# Changing an antibody's interface with an Arf-GAP domain

The target was the Arf-GAP domain of UBA domain-containing protein 3 from Schizosaccharomyces pombe.

Target sequence: ETAIRELVQSVSGNNLCADCSTRGVQWASWNLGIFLCLRCATIHRKLGTHVSKVKSISLDEWSNDQIEKMKHWGNINANRYWNPNPLSHPLPTNALSDEHVMEKYIRDKYERKLFLDENHSTN

Starting antibody Fv, numbered sequentially along its heavy (HC) and light (LC) chains: VH: QVQLVQSGAEVKKPGASVKVSCKASGYIGGYDLFNWVRQAPGQGLEWMGDINFPYGAIQYDKKFQGRVTMTRDTSISTAYMELSRLRSDDTAVYYCARLILPVKIEENKEVWGQGTTVTVSS VL: DIQMTQSPSFLSASVGDRVTITCRASQGISKFLAWYQQKPEKAPKRLIYAASYLESGVPSRFSGSGSGTEFTLTISSLQPEDFATYYCQQDNTDPITFGQGTKLEIK

Co-folded model of the target and the binder:
């Protein structure tokens, strides 16, 4: 919808996939408040709706509650929460060429939540 | 307020490699993509790739995949671009740049380094 | 890859003229289009982002419009410092691509 498109175009970080930084975000996980490329969105769908609720920015209907969730989070704020110490948990360099590496990273980030507390004390 | 300072000019022979550095002064955080863009003499701008400085995501233009390596050293706020197996048509000015959308008036949104001239000749 | 085609490639104009440079994308890029100015021996400088938003510090005589596949940069009254090469750039989809440039010269 128009409100969601405006968030992508006007808020820094929202035009880059939250998980791989690829340009071309046309999907979102509305419960996580993040904008995603198609490839990462496909992986998020594999996680199940108890972890990530994926919608198309252009093809799906958006409720006011969902729009407000996206306004509250956005990619920068969500990443500050889900990967607060990115030096300890950077995206592996081969993740864009190896879908299994990318899927493991996304599952570790949101399903297993491995980046939250353990990253405070590591480089 | 943020400035990007690149390493000095290089003269290389075909087949060699070159590594250009780009040091940021000031704030580095958020979604900071360091882009590498080159410009051959009399030619237009050509994007080579970028690296997300804090999160480590890297994208290369297909033309350079296999010859380019982008890295960063967060402890000294420096990004690097290395191009291997140089050819004479790699002669260009190499720029690093932050090209993200503006968010706040106090933050520098777009910043370019001064450029690094790389000359490849036998 | 998304090809960006600028028109014209060369433009000769006088101080005070209104000029228009167009940029066409080979695919829809929504409003993910920027305009850059480059003077000899200098790094490019972004003038316009998101098709129509003026970068901080850029004179208001510069304006941008368009969406989808067709975009326009307009300079309402040329000044001596505006003679430069102008590039459009899309950042809708990787890889980032630039137009071939428009050299704006003094008539």
């Amino acid at each position: 919808e128009t409100a969601i498109r405006e968030l992508v175009q006007s808020v820094s970080g929202n035009n880059l996939c939250a998980d791989c930084s690829t340009r071309g975000v046309q999907w979102a996980s509305w419960n996580l408040g993040i904008f995603l490329c198609l490839r990462c969105a496909t992986i998020h769908r594999k996680l199940g709706t108890h972890v990530s609720k994926v919608k198309s920015i252009s093809l799906d209907e958006w409720s006011n509650d969902q729009i407000e969730k996206m306004k509250h989070w956005g990619n920068i704020n969500a990443n500050r929460y889900w990967n607060p110490n990115p030096l300890s948990h950077p995206l592996p360099t081969n993740a864009l060429s190896d879908e299994h590496v990318m899927e493991k990273y996304i599952r570790d980030k949101y399903e297993r939540k491995l980046f939250l507390d353990e990253n405070h004390s590591t480089n | 307020q943020v400035q990007l300072v690149q390493s000095g000019a290089e003269v290389k022979k075909p087949g060699a490699s070159v590594k250009v550095s780009c040091k940021a002064s000031g704030y580095i955080g958020g979604y900071d993509l360091f882009n590498w863009v080159r410009q051959a003499p009399g030619q237009g701008l050509e994007w080579m790739g970028d690296i997300n400085f804090p999160y480590g995501a890297i994208q290369y233009d297909k033309k350079f995949q296999g010859r380019v390596t982008m890295t960063r050293d967060t402890s000294i706020s420096t990004a690097y671009m290395e191009l291997s197996r140089l050819r004479s048509d790699d002669t260009a000015v190499y720029y690093c740049a932050r090209l993200i959308l503006p968010v706040k008036i106090e933050e520098n949104k777009e910043v370019w380094g001064q450029g690094t001239t790389v000359t490849v000749s036998s | 890859d998304i090809q960006m085609t600028q028109s014209p490639s060369f433009l000769s104009a006088s101080v005070g003229d209104r000029v228009t440079i167009t940029c066409r994308a080979s695919q829809g890029i929504s409003k993910f289009l920027a305009w850059y100015q480059q003077k000899p021996e200098k790094a490019p400088k972004r003038l316009i982002y998101a098709a129509s938003y003026l970068e901080s510090g850029v004179p208001s005589r510069f304006s941008g419009s368009g969406s989808g596949t067709e975009f326009t940069l307009t300079i309402s009254s040329l000044q001596p410092e505006d003679f430069a090469t102008y590039y459009c750039q899309q950042d809708n989809t990787d890889p980032i691509t630039f137009g071939q440039g428009t050299k704006l010269e003094i008539k």

All structures and binding effects here were computed, not measured.

## 1. HC Pro54Met and LC Asp94Asn

Let's talk about HC Pro54Met and LC Asp94Asn. The CDR-H2 proline grazed Pro86 and Leu87, while the CDR-L3 aspartate formed a salt bridge with Arg23 (numbered residues without HC or LC are the target's). The pair slightly helped predicted binding and became the running best.

Methionine rested against Pro86 and Leu87, and asparagine hydrogen-bonded to Thr22 and Arg23. Better hydrophobic contact may have outweighed the lost salt bridge, though neither change was tested alone.

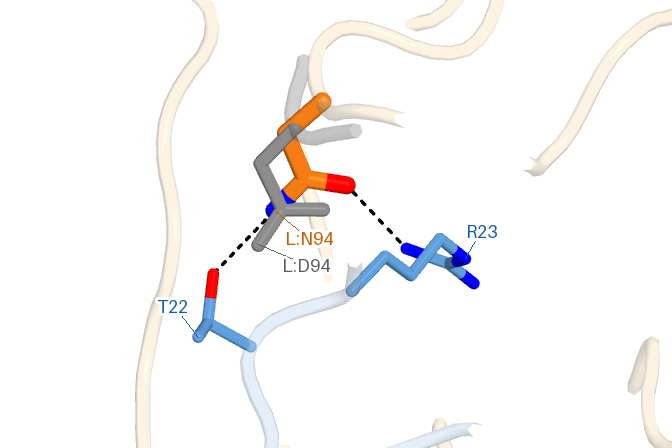
LC Asp94Asn, with the old side chain gray, the new one orange, and target Thr22 and Arg23 blue. Here and below, any dashes link polar atoms that lie close in one sampled model; the text follows the consensus of the predictions, so the two can differ.

## 2. HC Tyr31Asn and HC Val103Gln

This variant was built from the running best. In CDR-H1, HC Tyr31 touched Gly13, Leu16 and Ile76 and hydrogen-bonded to Ala18 and Asn79. In CDR-H3, HC Val103 met Ser12. Predicted binding came out neither stronger nor weaker, so the running best stood.

Glutamine still met Ser12, but asparagine only skimmed the tyrosine's patch. The contacts did not explain why that loss was tolerated.

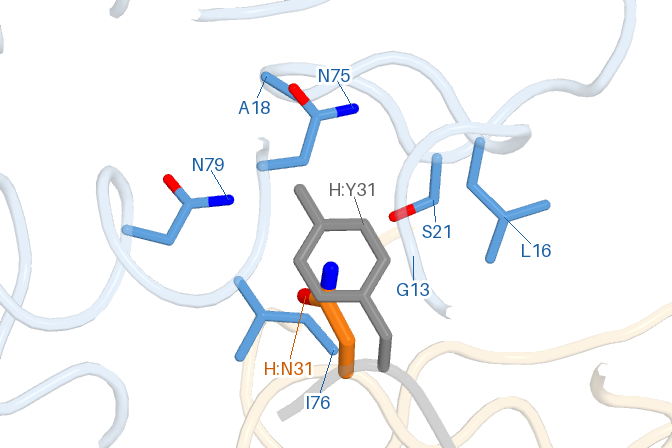
HC Tyr31Asn beside target Gly13, Leu16, Ile76 and Asn79.

## 3. HC Val103Tyr and LC Phe32Ser

HC Val103 lay against Ser12, and LC Phe32, in CDR-L1, covered Val8, Gln9 and Asn15. With both changes, the modelled binder held on about as tightly, and neither was kept.

Serine lost the ring's contacts, but tyrosine reached Val11 and HC Lys104 gained a salt bridge with Glu6. Gains and losses may have cancelled.

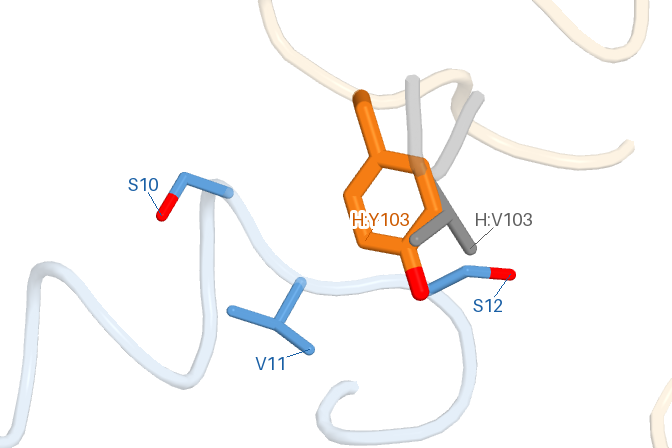
HC Val103Tyr beside target Ser10, Val11 and Ser12.

## 4. LC Asn92Ser

Consider LC Asn92Ser, at a CDR-L3 residue whose backbone hydrogen-bonded to that of Gly24. It left predicted binding about the same and was not adopted. The bond survived, probably because it needed no particular side chain.

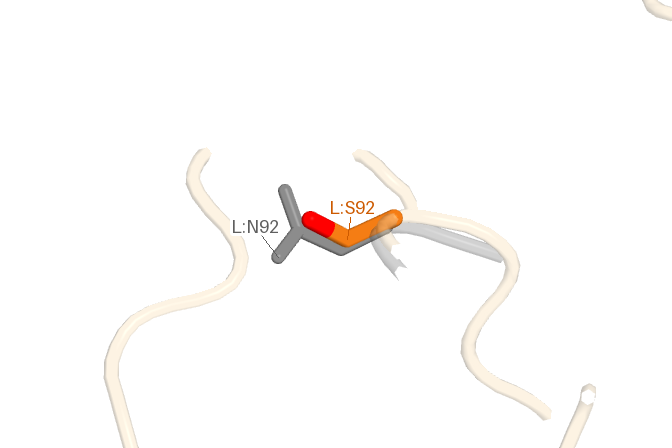
A close-up of LC Asn92Ser.

## 5. HC Tyr31Val and HC Ala57Leu

This variant replaced the tyrosine spanning Leu16, Ile76 and Asn79, along with a CDR-H2 alanine against Cys20. It was predicted to be a far weaker binder and was dropped.

No reliable bound arrangement emerged. Losing the ring or crowding Cys20 could have been responsible.

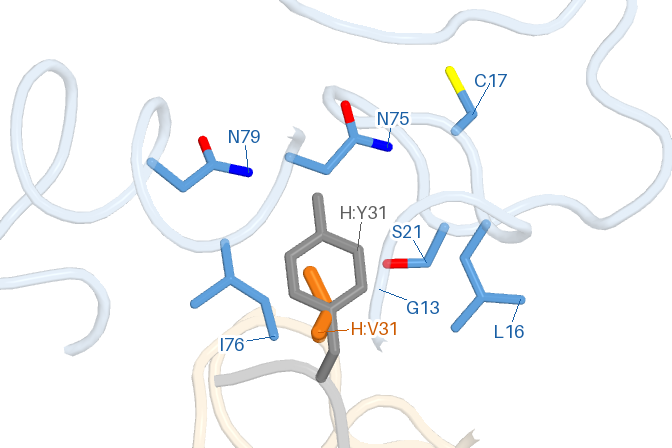
HC Tyr31Val with target Leu16, Ile76 and Asn79.

## 6. HC Ile58Leu, HC Pro102Gln and LC Asp91Gly

HC Ile58 in CDR-H2 brushed Leu96, HC Pro102 in CDR-H3 had no lasting contact, and LC Asp91 in CDR-L3 grazed Asn15 and Arg23. With all three changes, the binder was predicted to bind more tightly and became the running best.

Leucine settled against Thr93, and glutamine hydrogen-bonded to the backbones of Val8 and Val11. Glycine hardly met Arg23, but may have spared a charged group the cost of shedding water. This variant alone could not assign credit.

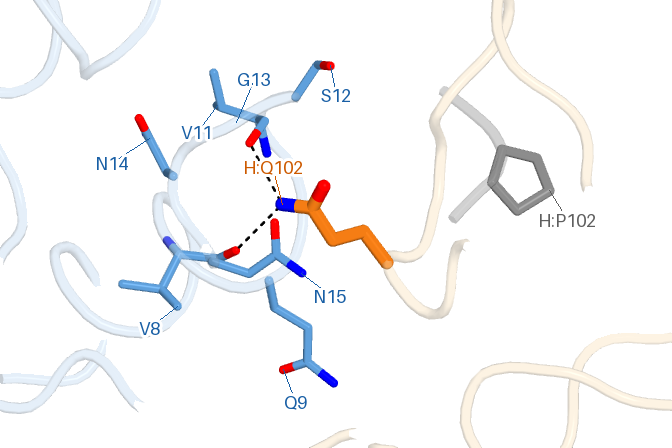
HC Pro102Gln near target Val8, Gln9, Val11 and Asn15, with the old binder laid onto the new pose.

## 7. LC Asn92Thr

Let's turn to LC Asn92Thr, back at the backbone bond to Gly24. It made little difference to predicted binding and was set aside. Threonine preserved the bond as serine had, again suggesting that the backbone did the work.

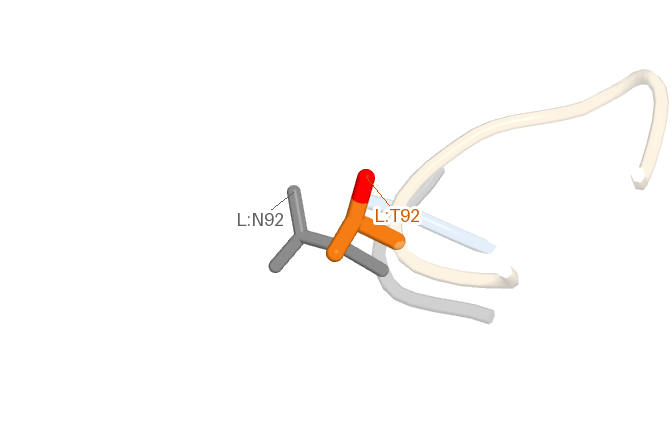
A close-up of LC Asn92Thr.

## 8. HC Lys104Asn and LC Asn94Tyr

In the running best, HC Lys104 lightly touched Glu6 and Ser10, while LC Asn94 hydrogen-bonded to Thr22 and Arg23. The variant replacing both was a much weaker binder in prediction and was discarded.

It could not be placed on the target with confidence. Tyrosine may have been too bulky for the asparagine's polar site, though losing the lysine could also have mattered.

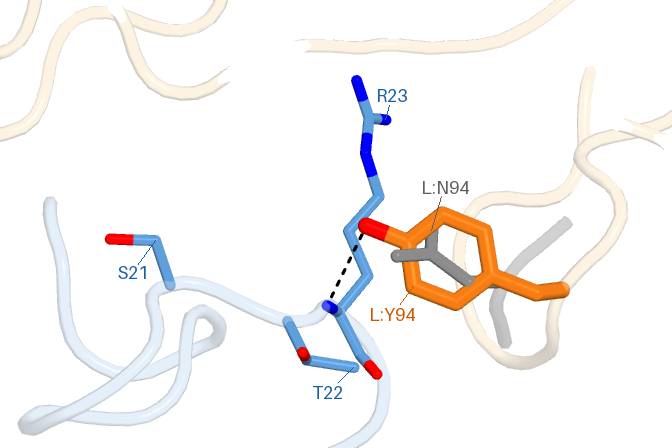
LC Asn94Tyr with target Ser21, Thr22 and Arg23.

## 9. HC Met54Trp, HC Tyr55Phe and HC Gln59Ser

In CDR-H2, HC Met54 now only skimmed Pro86 and Leu87, HC Tyr55 lay across Asn79, Asn83 and Pro86, and HC Gln59 hydrogen-bonded to Cys20 and Thr22. With these changes, computed binding was about as tight, and the running best stayed.

Tryptophan leaned on Leu87, while serine lost the glutamine's bonds. Phenylalanine kept the tyrosine's contacts, suggesting the hydroxyl was dispensable.

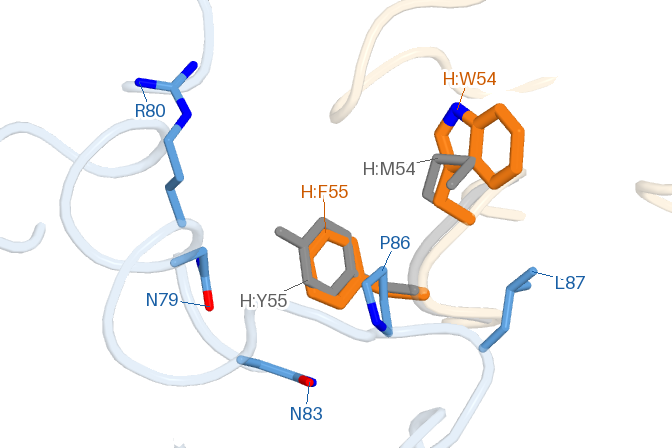
HC Tyr55Phe and HC Met54Trp beside target Asn79, Asn83, Pro86 and Leu87.

## 10. HC Leu99Met, HC Gln102Tyr and LC Thr93Pro

Take these three changes in CDR-H3 and CDR-L3. HC Leu99 and LC Thr93 grazed Arg23, while HC Gln102 bonded to the backbones of Val8 and Val11. The combination badly hurt predicted binding and was rejected.

Tyrosine traded those bonds for contact with Asn15 and Leu16, and HC Tyr31 lost its hold on Leu16. Methionine and proline stayed peripheral. Competition between the rings, or proline straining its loop, might explain the drop.

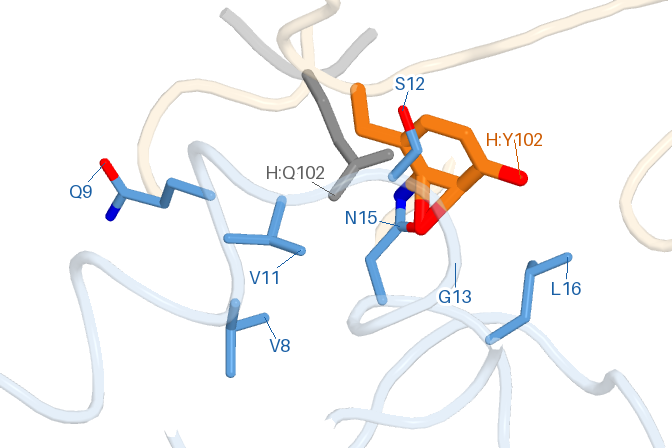
HC Gln102Tyr with target Val8, Val11, Asn15 and Leu16.

## 11. HC Glu107Asn

This variant altered a CDR-H3 glutamate with no stable target contact. It was predicted to be neither stronger nor weaker and was not kept. Asparagine found no partner either, so the charge probably mattered little.

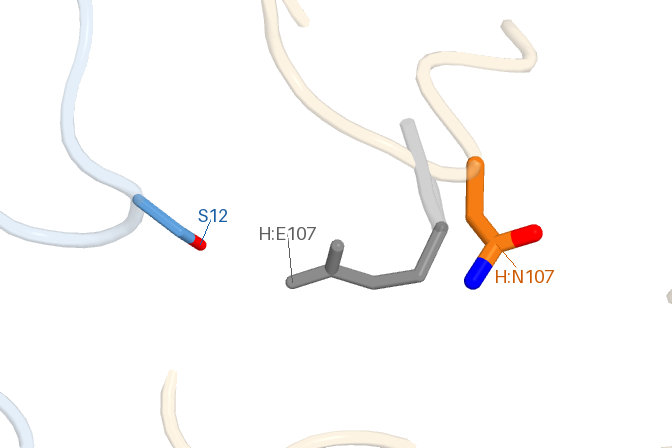
HC Glu107Asn near target Ser12.

## 12. LC Ile96Tyr

LC Ile96, in CDR-L3, rested against Arg23. With tyrosine there, the binder was predicted to bind less tightly, so isoleucine stayed.

Tyrosine added hydrogen bonds to Thr22 and the Arg23 backbone, but the binder shifted and HC Tyr31 lost Gly13, Leu16 and its bond to Ala18. Accommodating the ring seemingly cost more than the new bonds repaid.

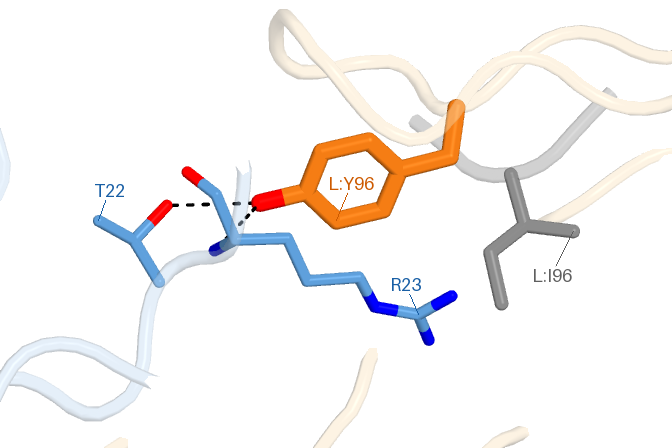
LC Ile96Tyr beside target Thr22 and Arg23.

## 13. HC Tyr31Phe, HC Tyr55Asp and HC Gln102Met

Let's look at replacing both tyrosines that touched Asn79, together with the glutamine bonded to Val8 and Val11. Predicted binding hardly changed, and the running best remained.

Phenylalanine still covered Gly13, Leu16 and Ala18, while aspartate retained only a backbone bond to Leu91. The methionine backbone and HC Asn108 gained hydrogen bonds to Ser12, perhaps offsetting the losses.

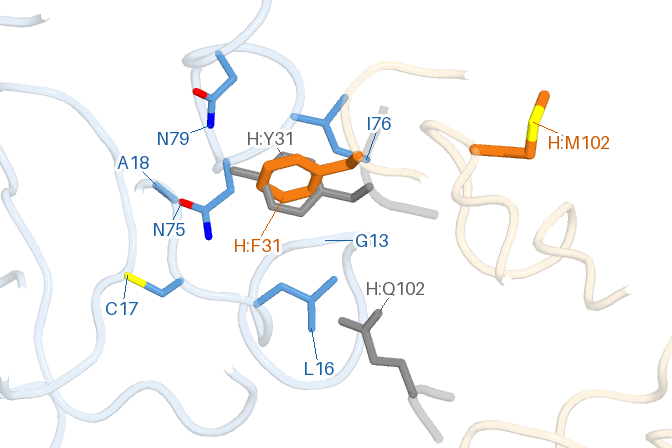
HC Tyr31Phe and HC Gln102Met with target Gly13, Leu16, Ala18 and Asn75.

## 14. HC Asp50Glu and LC Thr93Trp

This variant lengthened a CDR-H2 aspartate salt-bridged to Arg23 and enlarged the threonine skimming Arg23 and Gly24. It was the weaker binder in prediction and was dropped.

Glutamate kept the bridge and tryptophan reached Gly24 and Gln26, but HC Tyr31 lost its bonds to Ala18 and Asn79. Bulk at either position may have disturbed the wider fit.

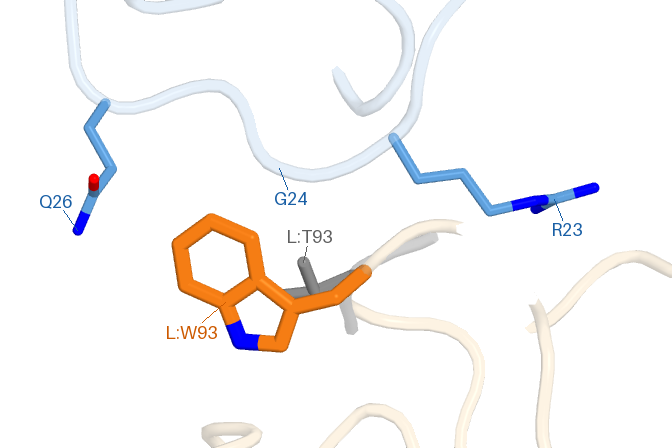
LC Thr93Trp beside target Arg23, Gly24 and Gln26.

## 15. HC Gln102Pro

HC Gln102 touched Gln9 and Asn15 besides bonding to Val8 and Val11. With the original proline restored, the binder was predicted to bind more tightly and became the running best.

Ser12 now hydrogen-bonded to HC Asn108 and the backbones of HC Pro102 and HC Val103, and the valine reached Ile76. Proline may have stiffened a favorable loop shape. The gain in variant 6 therefore probably came from HC Ile58Leu, LC Asp91Gly or both.

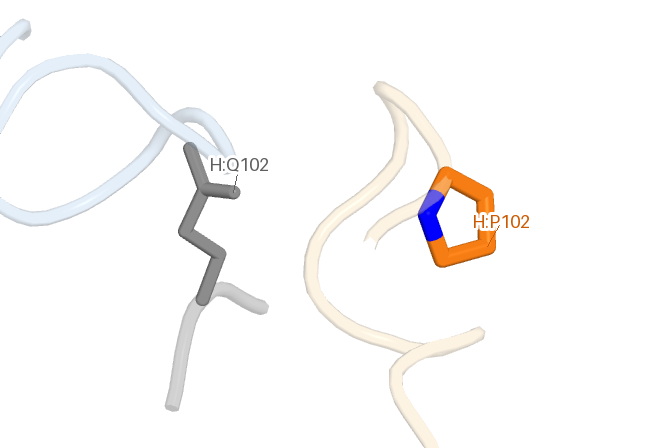
HC Gln102Pro, with the old binder laid onto the new pose.

## 16. HC Tyr55Leu and LC Ile96Tyr

Consider HC Tyr55Leu, at the ring against Asn79, Asn83 and Pro86, paired with LC Ile96Tyr beside Arg23. Together they greatly hurt predicted binding and were discarded.

The binder shifted, leaving leucine against Pro86, Pro90 and Leu91. The new tyrosine again bonded to Thr22 and Arg23. Having been unfavorable alone, it likely caused part of the loss.

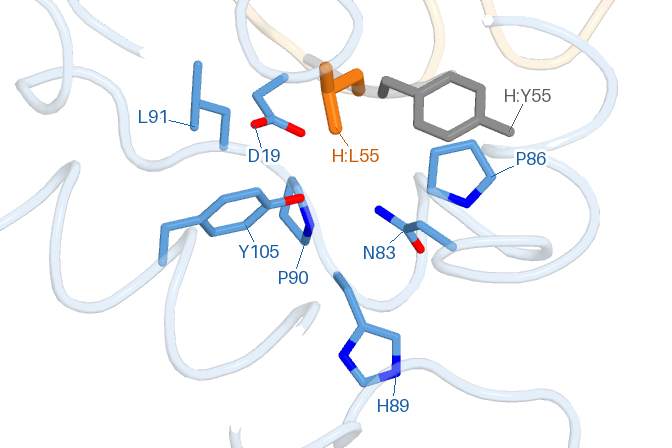
HC Tyr55Leu with target Asn83, Pro86, Pro90 and Leu91.

## 17. LC Thr93Gly

Built from the running best, this variant removed a side chain that only brushed Arg23. It was computed to be a far weaker binder and was rejected.

Glycine brushed Arg23 too, but HC Tyr31 lost Asn79 and HC Gln59 lost its bond to Cys20. Threonine probably supported the shape of CDR-L3 in a way flexible glycine could not.

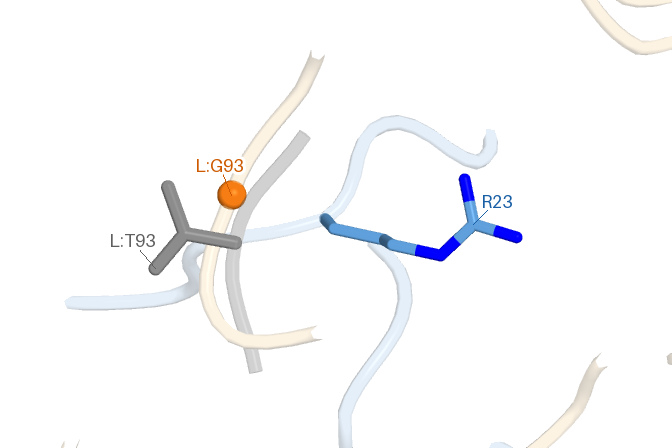
LC Thr93Gly near target Arg23.

## 18. HC Leu58Ile, HC Glu106Ser and LC Thr93Ile

HC Leu58 touched target Thr93, HC Glu106 in CDR-H3 had no regular partner, and LC Thr93 grazed Arg23. With these changes, predicted binding was about as tight, and none was adopted.

HC Ile58 made looser contact, serine stayed unengaged, and LC Ile93 remained at the fringe. Isoleucine branches near the backbone as threonine does, which may have preserved CDR-L3's shape.

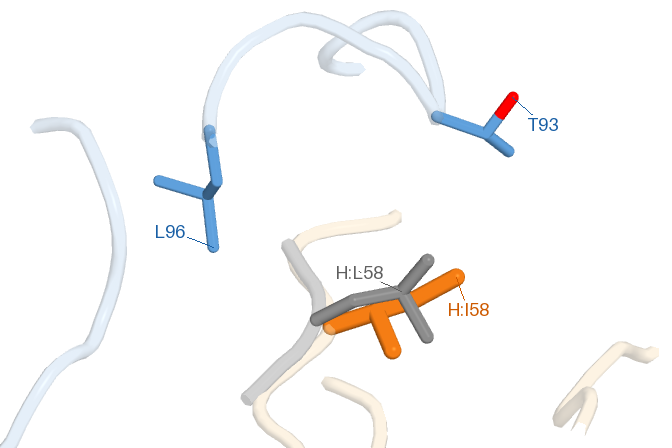
HC Leu58Ile beside target Thr93 and Leu96.

## 19. HC Tyr31Asn

Let's talk about HC Tyr31Asn on its own. The tyrosine now lay against Ile76 and Asn79, hydrogen-bonding to the latter. The change sharply hurt predicted binding and was not kept.

Asparagine made only faint contact, and HC Gln59 lost its bonds to Cys20 and Thr22. Since variant 2 tolerated this change, the ring's importance apparently depended on the surrounding sequence.

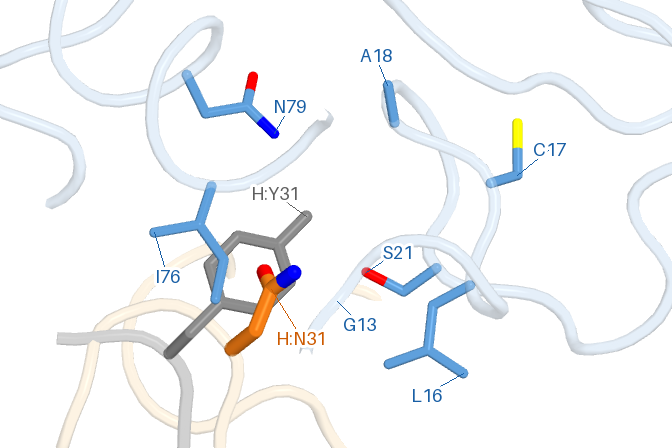
HC Tyr31Asn with target Gly13, Leu16, Ile76 and Asn79.

## What the predictions favored

The overall best was variant 15, carrying HC Pro54Met, HC Ile58Leu, LC Asp91Gly and LC Asp94Asn. It was predicted to be far better than the start, with a confidently modelled interface.

Final sequence: VH: QVQLVQSGAEVKKPGASVKVSCKASGYIGGYDLFNWVRQAPGQGLEWMGDINFMYGALQYDKKFQGRVTMTRDTSISTAYMELSRLRSDDTAVYYCARLILPVKIEENKEVWGQGTTVTVSS VL: DIQMTQSPSFLSASVGDRVTITCRASQGISKFLAWYQQKPEKAPKRLIYAASYLESGVPSRFSGSGSGTEFTLTISSLQPEDFATYYCQQGNTNPITFGQGTKLEIK

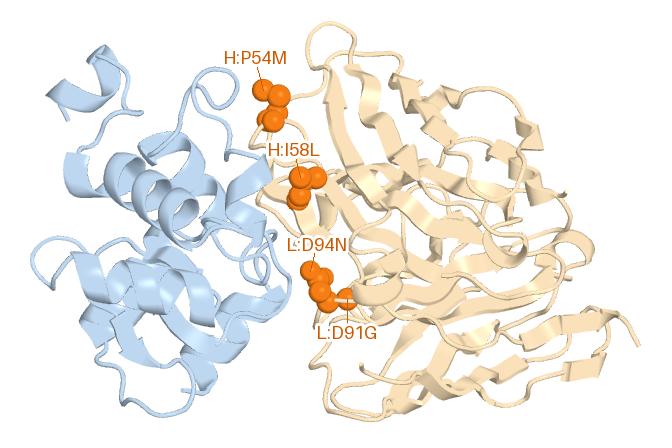
The final complex, with the target pale blue, the binder pale orange and side chains that differ from the start as orange spheres.

Around target Arg23, the predictions favored acidic HC Asp50, compact polar LC Asn94 and aliphatic LC Ile96. Glycine at LC 91 was a plausible but never isolated contributor. LC 93 suited a beta-branched residue, while LC 92 accepted other small polar ones.

Elsewhere, they favored an aromatic HC 31 near Ile76 and Asn79, and proline at HC 102, with CDR-H3's backbone bonding to Ser12. Hydrophobic HC Met54 and aromatic HC Tyr55 covered the region around Pro86, although both tolerated some substitutions.

The predictions argued against tyrosine at LC 96, glycine at LC 93 and, in the best design, a small residue at HC 31. Bulky rings at LC 93, LC 94 and HC 102 were also suspect, though tested only alongside other changes. Extra local contacts tended not to pay when they disturbed the rest of the interface.